The target is a MarR family winged helix-turn-helix transcriptional regulator from Massilicoli timonensis.

Target sequence: MDKLALHTLLFRITQLQKAHLRPRMRSCDLTQGQPKVLHYLAKHAPCRQIEIARSCNIEAATASKLLDNMEAKGLICREAVPSDKRAVAVVMSEQGKQAFMKWQSRYREVEQIACRGFDESEKALLWNLLERVYENLQEAAVEEDAHA

Starting minibinder: GLEELQELVEELIEYILELIEKLAPDGDQEEILKFFKELTKEYKEYYDKNPPNENTVFDFIMELMDFADDIGAPLSEDDVEELKEMFKEVLKQ

The predicted pose of the binder on its target:
């Protein structure tokens, strides 16, 4: 039987999705990592750089360079915090908000490609099954930490 | 600078190729290698039209790191520390 192992199938799906997303990301003037920062800022700005680094699971130096690039492109602004002049807050610029909205639209295009031909019942089942897989793997990781 | 970032790209590419060679679960090594080659080809084609600079080489490093993470094979502790120091030095300029 030529059925792919689940691990292999998930990896191939991820790589194909990313291949479709990369040119769309460039069309929004965004590069790897930048959409994740904008998403975090949409929910949590104003916030500090260290919080962004933690959320994105990246080193402080990497986060600093990523934000420098985004600021140079006009996607974010760095502002002094009134209550602590040594602290810098990061916020999304108006250009950043527009880029993020455009990215969300382009991301949905790739979802439509991946789900082409599915009716609403099939999509609901797919989402449900994927959520259950996610929850099972997440729960197993917590149990392993509890027994360590 | 740019030259240090380009050296890091070369080291990351070599490291990922070694990981792919050693981590080939259920015979999927060829397909993983195919995706990696397409990623690197995409950037080579970009650089053929756009001379590399610090920003675009940084973007490529981010993609390489993301690919390494996806194949579930973190860099060894020694390799990670060496690359982190190299990366930190380059980012300080």
């Amino acid at each position: 039987m030529d059925k792919l192992a689940l691990h292999t199938l998930l990896f191939r799906i991820t790589q194909l999705q990313k291949a479709h997303l990369r040119p769309r990301m460039r069309s929004c003037d965004l590069t790897q990592g930048q959409p994740k920062v904008l998403h975090y800022l949409a929910k949590h700005a104003p916030c500090r750089q260290i919080e962004i680094a933690r959320s994105c699971n990246i080193e402080a130096a990497t986060a600093s360079k990523l934000l420098d690039n985004m600021e140079a492109k006009g996607l974010i602004c760095r502002e002094a915090v009134p209550s602590d002049k040594r602290a810098v807050a990061v916020v999304m610029s108006e250009q950043g908000k527009q880029a993020f909205m455009k990215w969300q639209s382009r991301y949905r295009e790739v979802e439509q490609i991946a789900c082409r031909g599915f009716d609403e019942s099939e999509k609901a089942l797919l989402w449900n099954l994927l959520e259950r897989v996610y929850e099972n793997l997440q729960e197993a990781a917590v149990e392993e930490d509890a027994h360590a | 600078g740019l030259e240090e970032l380009q050296e890091l790209v070369e080291e990351l590419i070599e490291y990922i190729l070694e990981l792919i060679e050693k981590l080939a679960p259920d015979g999927d090594q060829e397909e993983i290698l195919k995706f990696f080659k397409e990623l690197t080809k995409e950037y080579k084609e970009y650089y053929d039209k756009n001379p590399p600079n610090e920003n675009t080489v940084f973007d490529f490093i981010m993609e390489l790191m993301d690919f390494a993470d996806d194949i579930g094979a973190p860099l060894s502790e020694d390799d990670v520390e060496e690359l982190k120091e190299m990366f930190k030095e380059v980012l300080k300029q």

All structures and binding outcomes here were predicted by computation, and none was measured.

The first mutant changed the binder's P to A at position 25 and F to P at position 58. P25 sat in a loop with no lasting hold on the target, while F58, in helix 3, lay against the target's T62, K65 and L66. Predicted affinity fell relative to the starting design, and no reliable pose emerged. Proline lacks the backbone NH that a helix needs, so P58 was the likelier culprit, though the loop edit may have contributed.

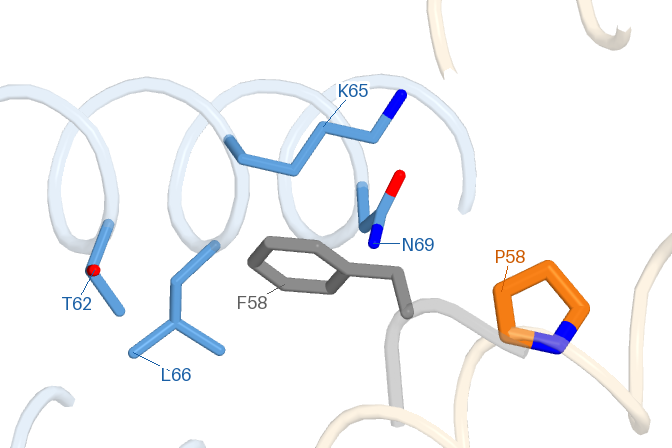
F to P at position 58 near the target's T62, K65 and L66, with the old side chain gray, the new one orange and target residues blue. These views use one predicted model apiece and draw its polar contacts as dashes; only those that persist from model to model count as bonds in the text.

The next mutant paired F to Y at position 58 with F to I at position 67, both in helix 3. F58 rested on the target's T62, K65 and L66, and F67 on its F11 and Q15. This mutant was expected to bind far less tightly than the starting design, and its placement was uncertain. An added hydroxyl can be costly to bury, and isoleucine cannot reproduce a flat ring, so either edit could have spoiled the fit.

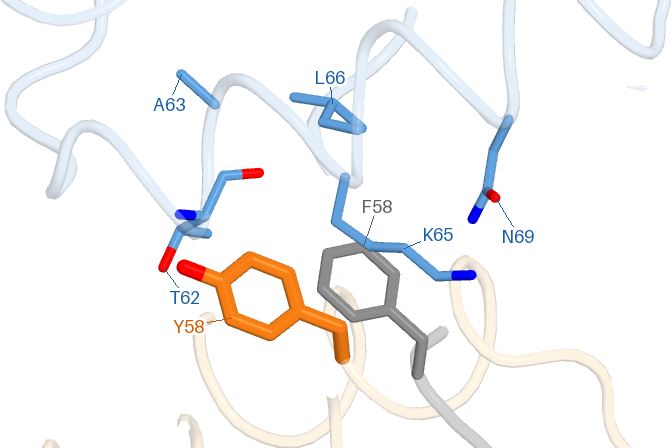
F to Y at position 58, overlaid on the earlier pose beside the target's T62, K65 and L66.

Further along helix 3 came D to R at position 70. The aspartate had formed a hydrogen bond with the target's Q15 and a salt bridge with its K18. The edit weakened predicted affinity and left no trustworthy pose. Reversing the charge probably turned an attraction to K18 into a repulsion.

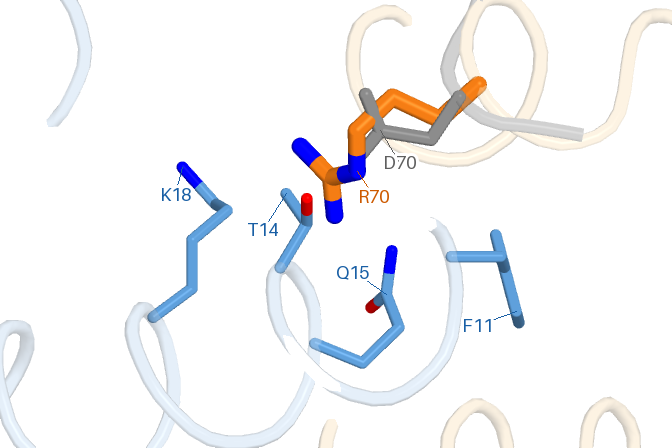
D to R at position 70, with the target's F11, Q15 and K18.

Another mutant combined D to W at position 28 with D to N at position 66. D28, in helix 2, touched the target's T8, while D66, in helix 3, paired with its K18 and leaned on its Q32. Computed affinity dropped sharply, with no dependable binding arrangement. Tryptophan may have been a poor match for a small polar site, and asparagine could not supply the charge for a salt bridge, but the two effects could not be separated.

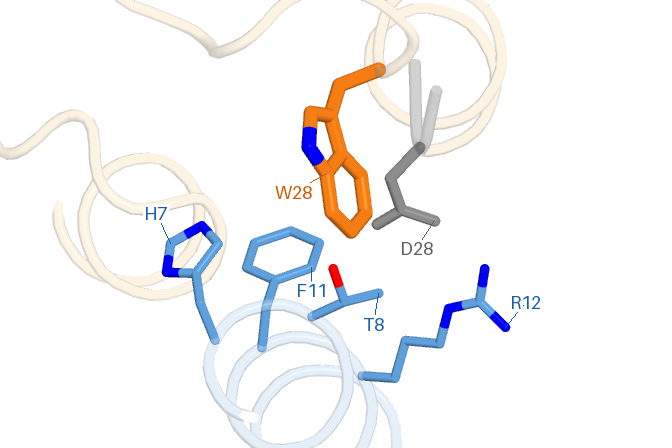
D to W at position 28, overlaid on the earlier pose near the target's H7 and T8.

Next was N to E at position 55 in helix 3, where the asparagine hydrogen-bonded to the target's K65. The mutant was predicted to bind more tightly than the starting design and became the current lead. E55 lay against the target's T31 and K73 and formed a salt bridge with K73, so the added reach and negative charge probably helped. Nearby, the binder's D59 moved its hydrogen bond from the target's T31 to the backbone of Q32, and the binder's Y46 met the target's R26.

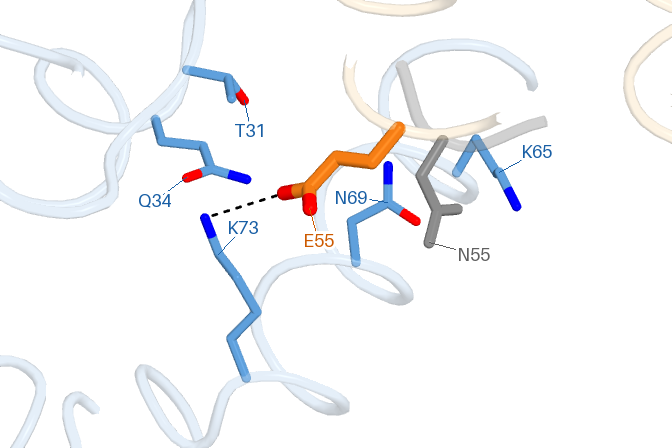
N to E at position 55, with the target's T31, K65 and K73.

On that background came E to T at position 42 and F to Y at position 67. E42, in helix 2, formed a salt bridge with the target's R22, and F67 covered the target's F11 and Q15. Together the edits greatly weakened predicted affinity, and the binder could not be placed with confidence. Threonine gave up the charge pairing, while tyrosine brought a hydroxyl toward a partly hydrophobic surface. Either could explain the loss.

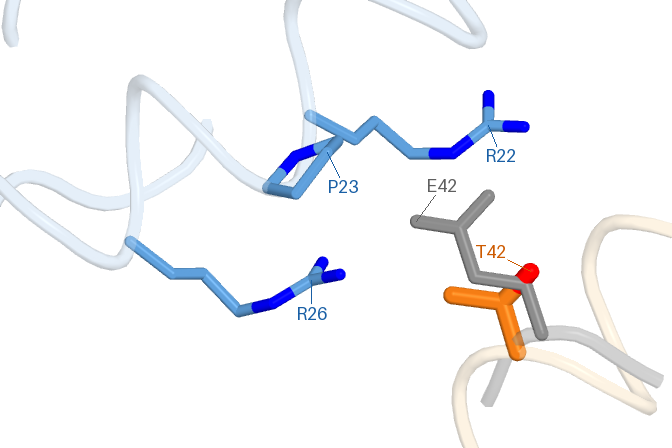
E to T at position 42, near the target's R22 and R26.

The following mutant carried Y to E at position 46 in helix 2 and L to K at position 91 in helix 4. Y46 had rested on the target's R26, and L91 on its K65. Modelled affinity was about unchanged, and neither edit was kept. E46 still touched R26, though without a salt bridge, and K91 had no persistent contact. Unless the effects cancelled, neither original side chain was essential.

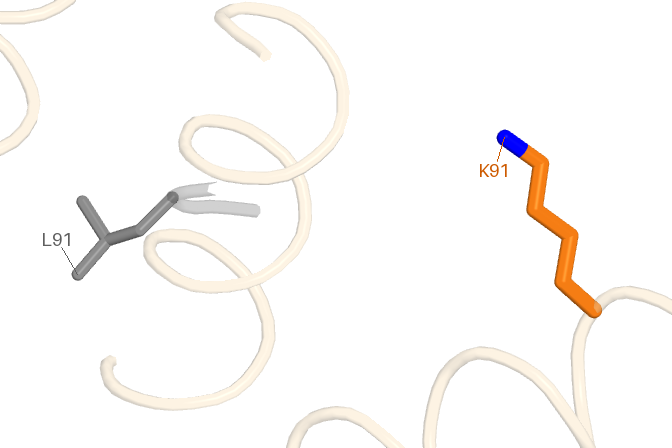
L to K at position 91, with the old binder overlaid on the new pose and no target residue near enough to draw.

Then came I to V at position 32, a helix 2 residue that sat against the target's F11. This mutant was expected to bind about as well as the current lead, which stayed in place. Valine still reached F11, suggesting that isoleucine's extra carbon added little.

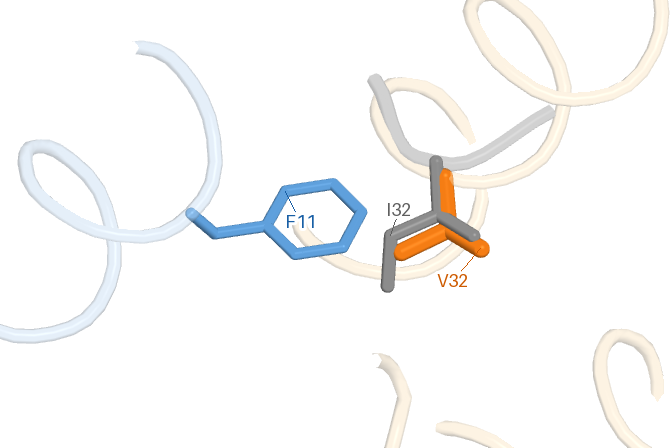
I to V at position 32, beside the target's F11.

Two helix 2 edits followed, D to L at position 28 and I to F at position 32. In the current lead, D28 hydrogen-bonded to the target's T8, and I32 touched its F11. The pair severely weakened predicted affinity and gave no credible pose. Leucine's side chain could not make the hydrogen bond, and phenylalanine needed more room, but this mutant alone could not show which mattered.

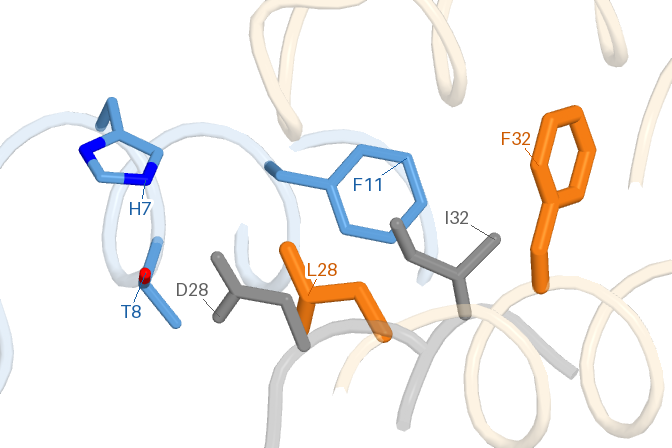
D to L at position 28 and I to F at position 32, overlaid on the earlier pose with the target's H7, T8 and F11.

The next pair was E to D at position 31 in helix 2 and K to M at position 84 in helix 4. Both old residues made salt bridges, E31 with the target's R12 and K84 with its E59. Predicted affinity improved, and both edits passed into the current lead. The shorter D31 kept the bridge to R12, while M84 settled against the target's A61 and T62. The binder's D28 also gained a hydrogen bond to the target's H7. Trading an ion pair for nonpolar contact at position 84 may have paid off, although neither edit was tested alone.

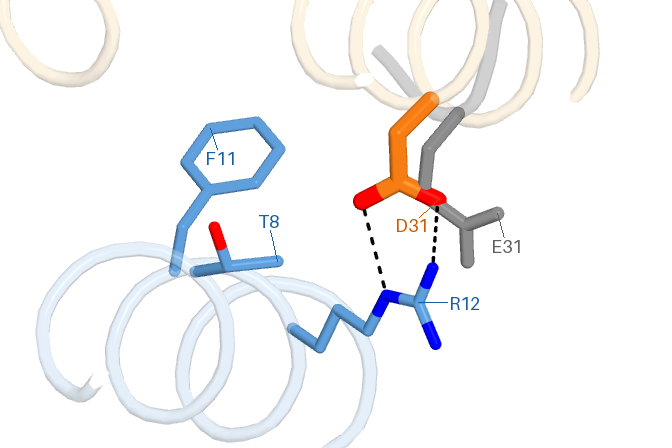
E to D at position 31, with the target's T8, F11 and R12.

At the far end of helix 3 came I to Y at position 71, another residue in contact with the target's F11. The mutant was predicted to bind much more weakly than the current lead. Y71 still touched F11, but the binder's I32 no longer did, and its D28 lost hydrogen bonds to the target's H7 and T8. The larger ring seemed to have nudged helix 2 out of position.

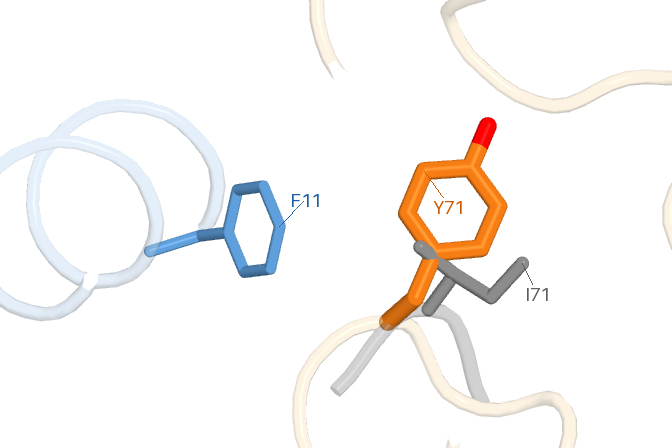
I to Y at position 71, beside the target's F11.

Position 42 was revisited with E to K. The glutamate now bridged to both R22 and R26 of the target. This edit sharply reduced predicted affinity, and no convincing pose was found. Lysine would put a positive charge next to these arginines. Together with the earlier threonine mutant, this suggested that the site needed an acid.

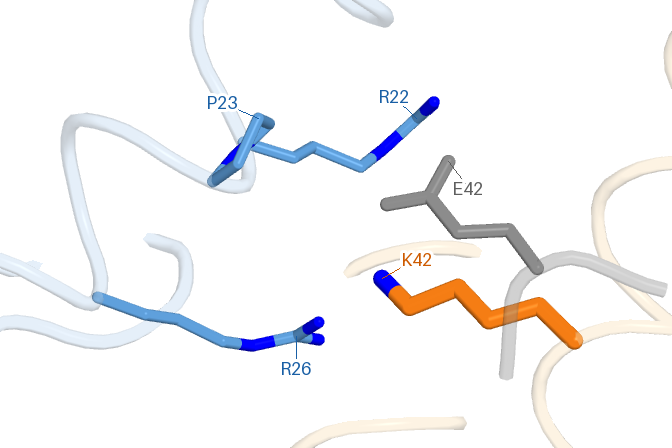
E to K at position 42, near the target's R22 and R26.

Another mutant joined I to F at position 32 with F to L at position 58. I32 lay on the target's F11, and F58 on its K65 and L66. Computed affinity rose, and this became the current lead with both edits. F32 kept the contact with F11, while L58 touched only K65. The binder's E55 gained a hydrogen bond to the target's Q34, though its D66 lost the salt bridge to K18.

Aromatic contact with F11 may have helped, or leucine, nonpolar and comfortable in a helix, may have let helix 3 seat better. The credit could not be divided, but F32 was evidently tolerable in this setting.

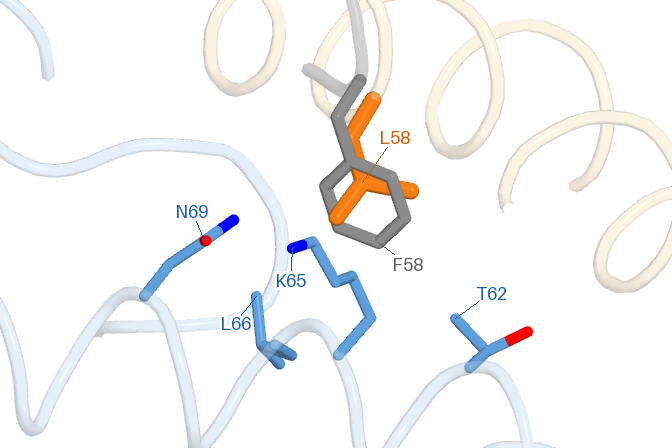
F to L at position 58, with the target's T62, K65 and L66.

D to L at position 28 then returned as a single edit, replacing an aspartate that hydrogen-bonded to the target's H7. The mutant was expected to bind far less tightly than the current lead. L28 made no lasting contact, and the binder's F32 and F35 both came away from the target's F11. The aspartate apparently anchored this end of helix 2, which also made L28 the likelier cause of the loss when it was first paired with F32.

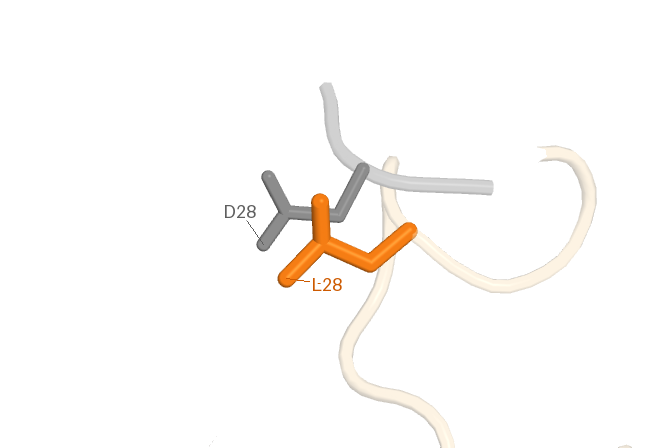
D to L at position 28, with the old binder overlaid on the new pose and no target residue within drawing range.

Next came D to M at position 69, a helix 3 residue with no regular partner on the target. The edit left predicted affinity essentially as it was and was not kept. Methionine found no partner either, so the position probably lay outside the working interface.

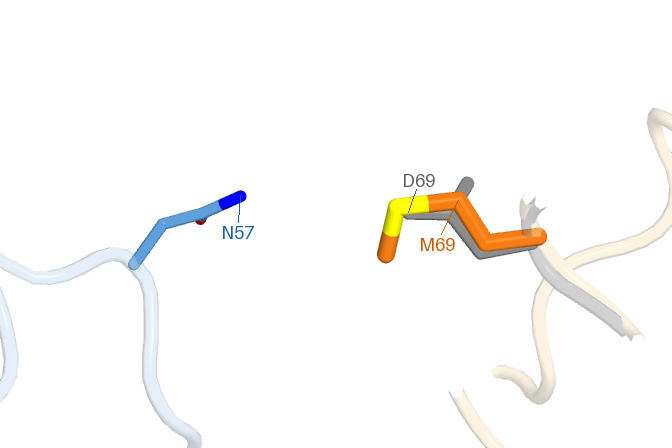
D to M at position 69, with the target's N57.

In the same helix, M to L at position 62 replaced a side chain that spanned the target's Q32, T62 and L66. Modelled affinity went down. Leucine touched only Q32, suggesting that methionine's length and flexibility were needed to reach the rest of the patch.

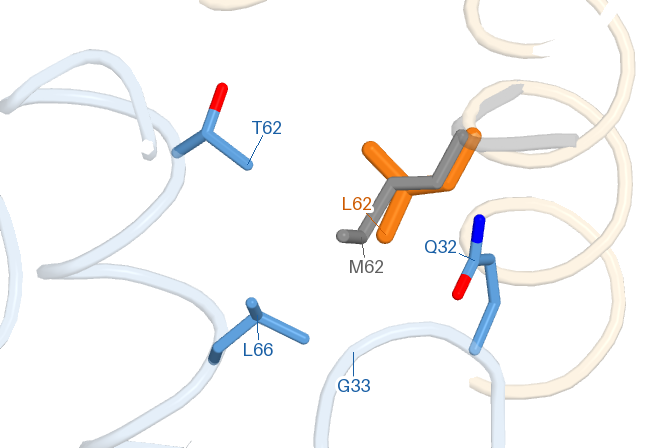
M to L at position 62, with the target's Q32, T62 and L66.

A further mutant combined Y to F at position 43 in helix 2 with M to E at position 62. Y43 leaned on the target's R22, and M62 on its Q32, T62 and L66. This mutant was predicted to bind much less tightly than the current lead. F43 kept its contact, but E62 only grazed Q32, and the binder's E54 lost a salt bridge to the target's K65. A charge on a largely nonpolar patch was the likelier problem, although the missing hydroxyl at position 43 could have contributed.

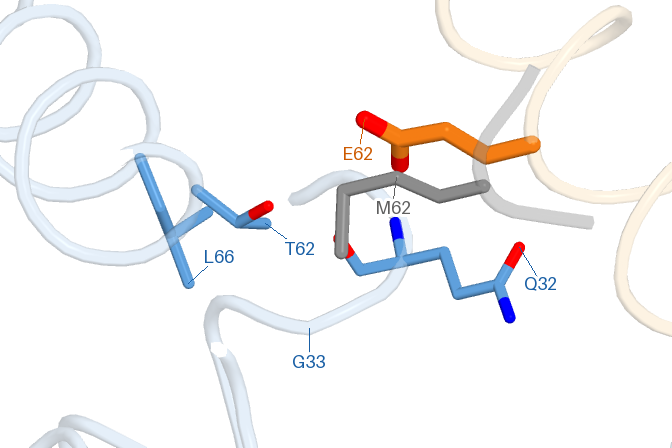
M to E at position 62, with the target's Q32, T62 and L66.

Also in helix 3 came E to A at position 63 and M to L at position 65. E63 formed a salt bridge with the target's R22 and touched its Q32, while M65 just brushed the target's T62. The pair greatly weakened predicted affinity. A63 retained only the Q32 contact, L65 remained marginal, and the binder's Y43 also lost touch with R22. Removing the acid beside that arginine was the more plausible cause.

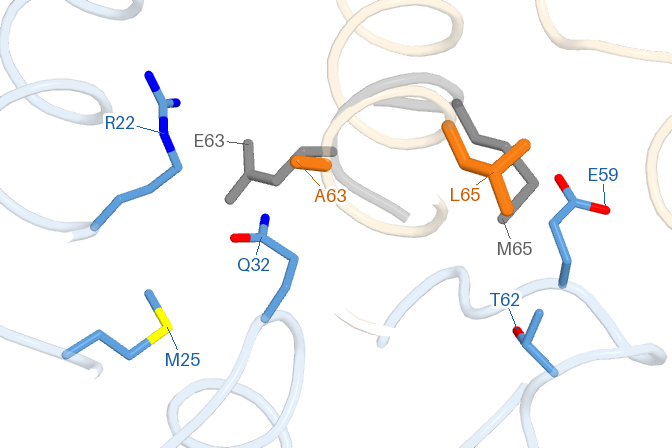
E to A at position 63 and M to L at position 65, with the target's R22, Q32 and T62.

The best design overall was the mutant that introduced F32 and L58, which also carried E55, D31 and M84 from earlier leads. It had a confidently modelled interface and was predicted to bind far more tightly than the starting design.

Final minibinder: GLEELQELVEELIEYILELIEKLAPDGDQEDFLKFFKELTKEYKEYYDKNPPNEETVLDFIMELMDFADDIGAPLSEDDVEELMEMFKEVLKQ

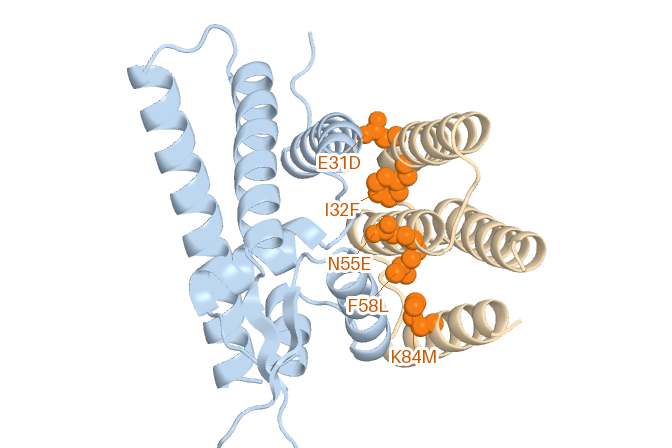
The final complex, with the target pale blue, the binder pale orange and side chains that differ from the start as orange spheres.

For this target, the predictions favored acidic side chains facing its basic residues: binder position 42 against R22 and R26, 55 against K73, 70 against K18 and probably 63 against R22. Either acid at position 31 could pair with the target's R12. Position 28 did best as an aspartate that could hydrogen-bond to the target's H7 or T8.

Among those polar contacts, the predictions favored well-fitted nonpolar side chains. The target's F11 was surrounded by the binder's F32, F35, F67 and I71, with some latitude in size at position 32. The patch around the target's A61, T62, K65 and L66 suited a long, flexible methionine at binder position 62, and the best design added leucine at 58 and methionine at 84.

The predictions argued against positive charge at binder positions 42 and 70, hydrophobic replacements at 28, a bulky tyrosine at 71, and a branched or charged residue at 62. Proline or tyrosine at 58 and replacements for F67 also fared badly, though only in paired edits. Positions 46, 69 and 91 appeared more forgiving.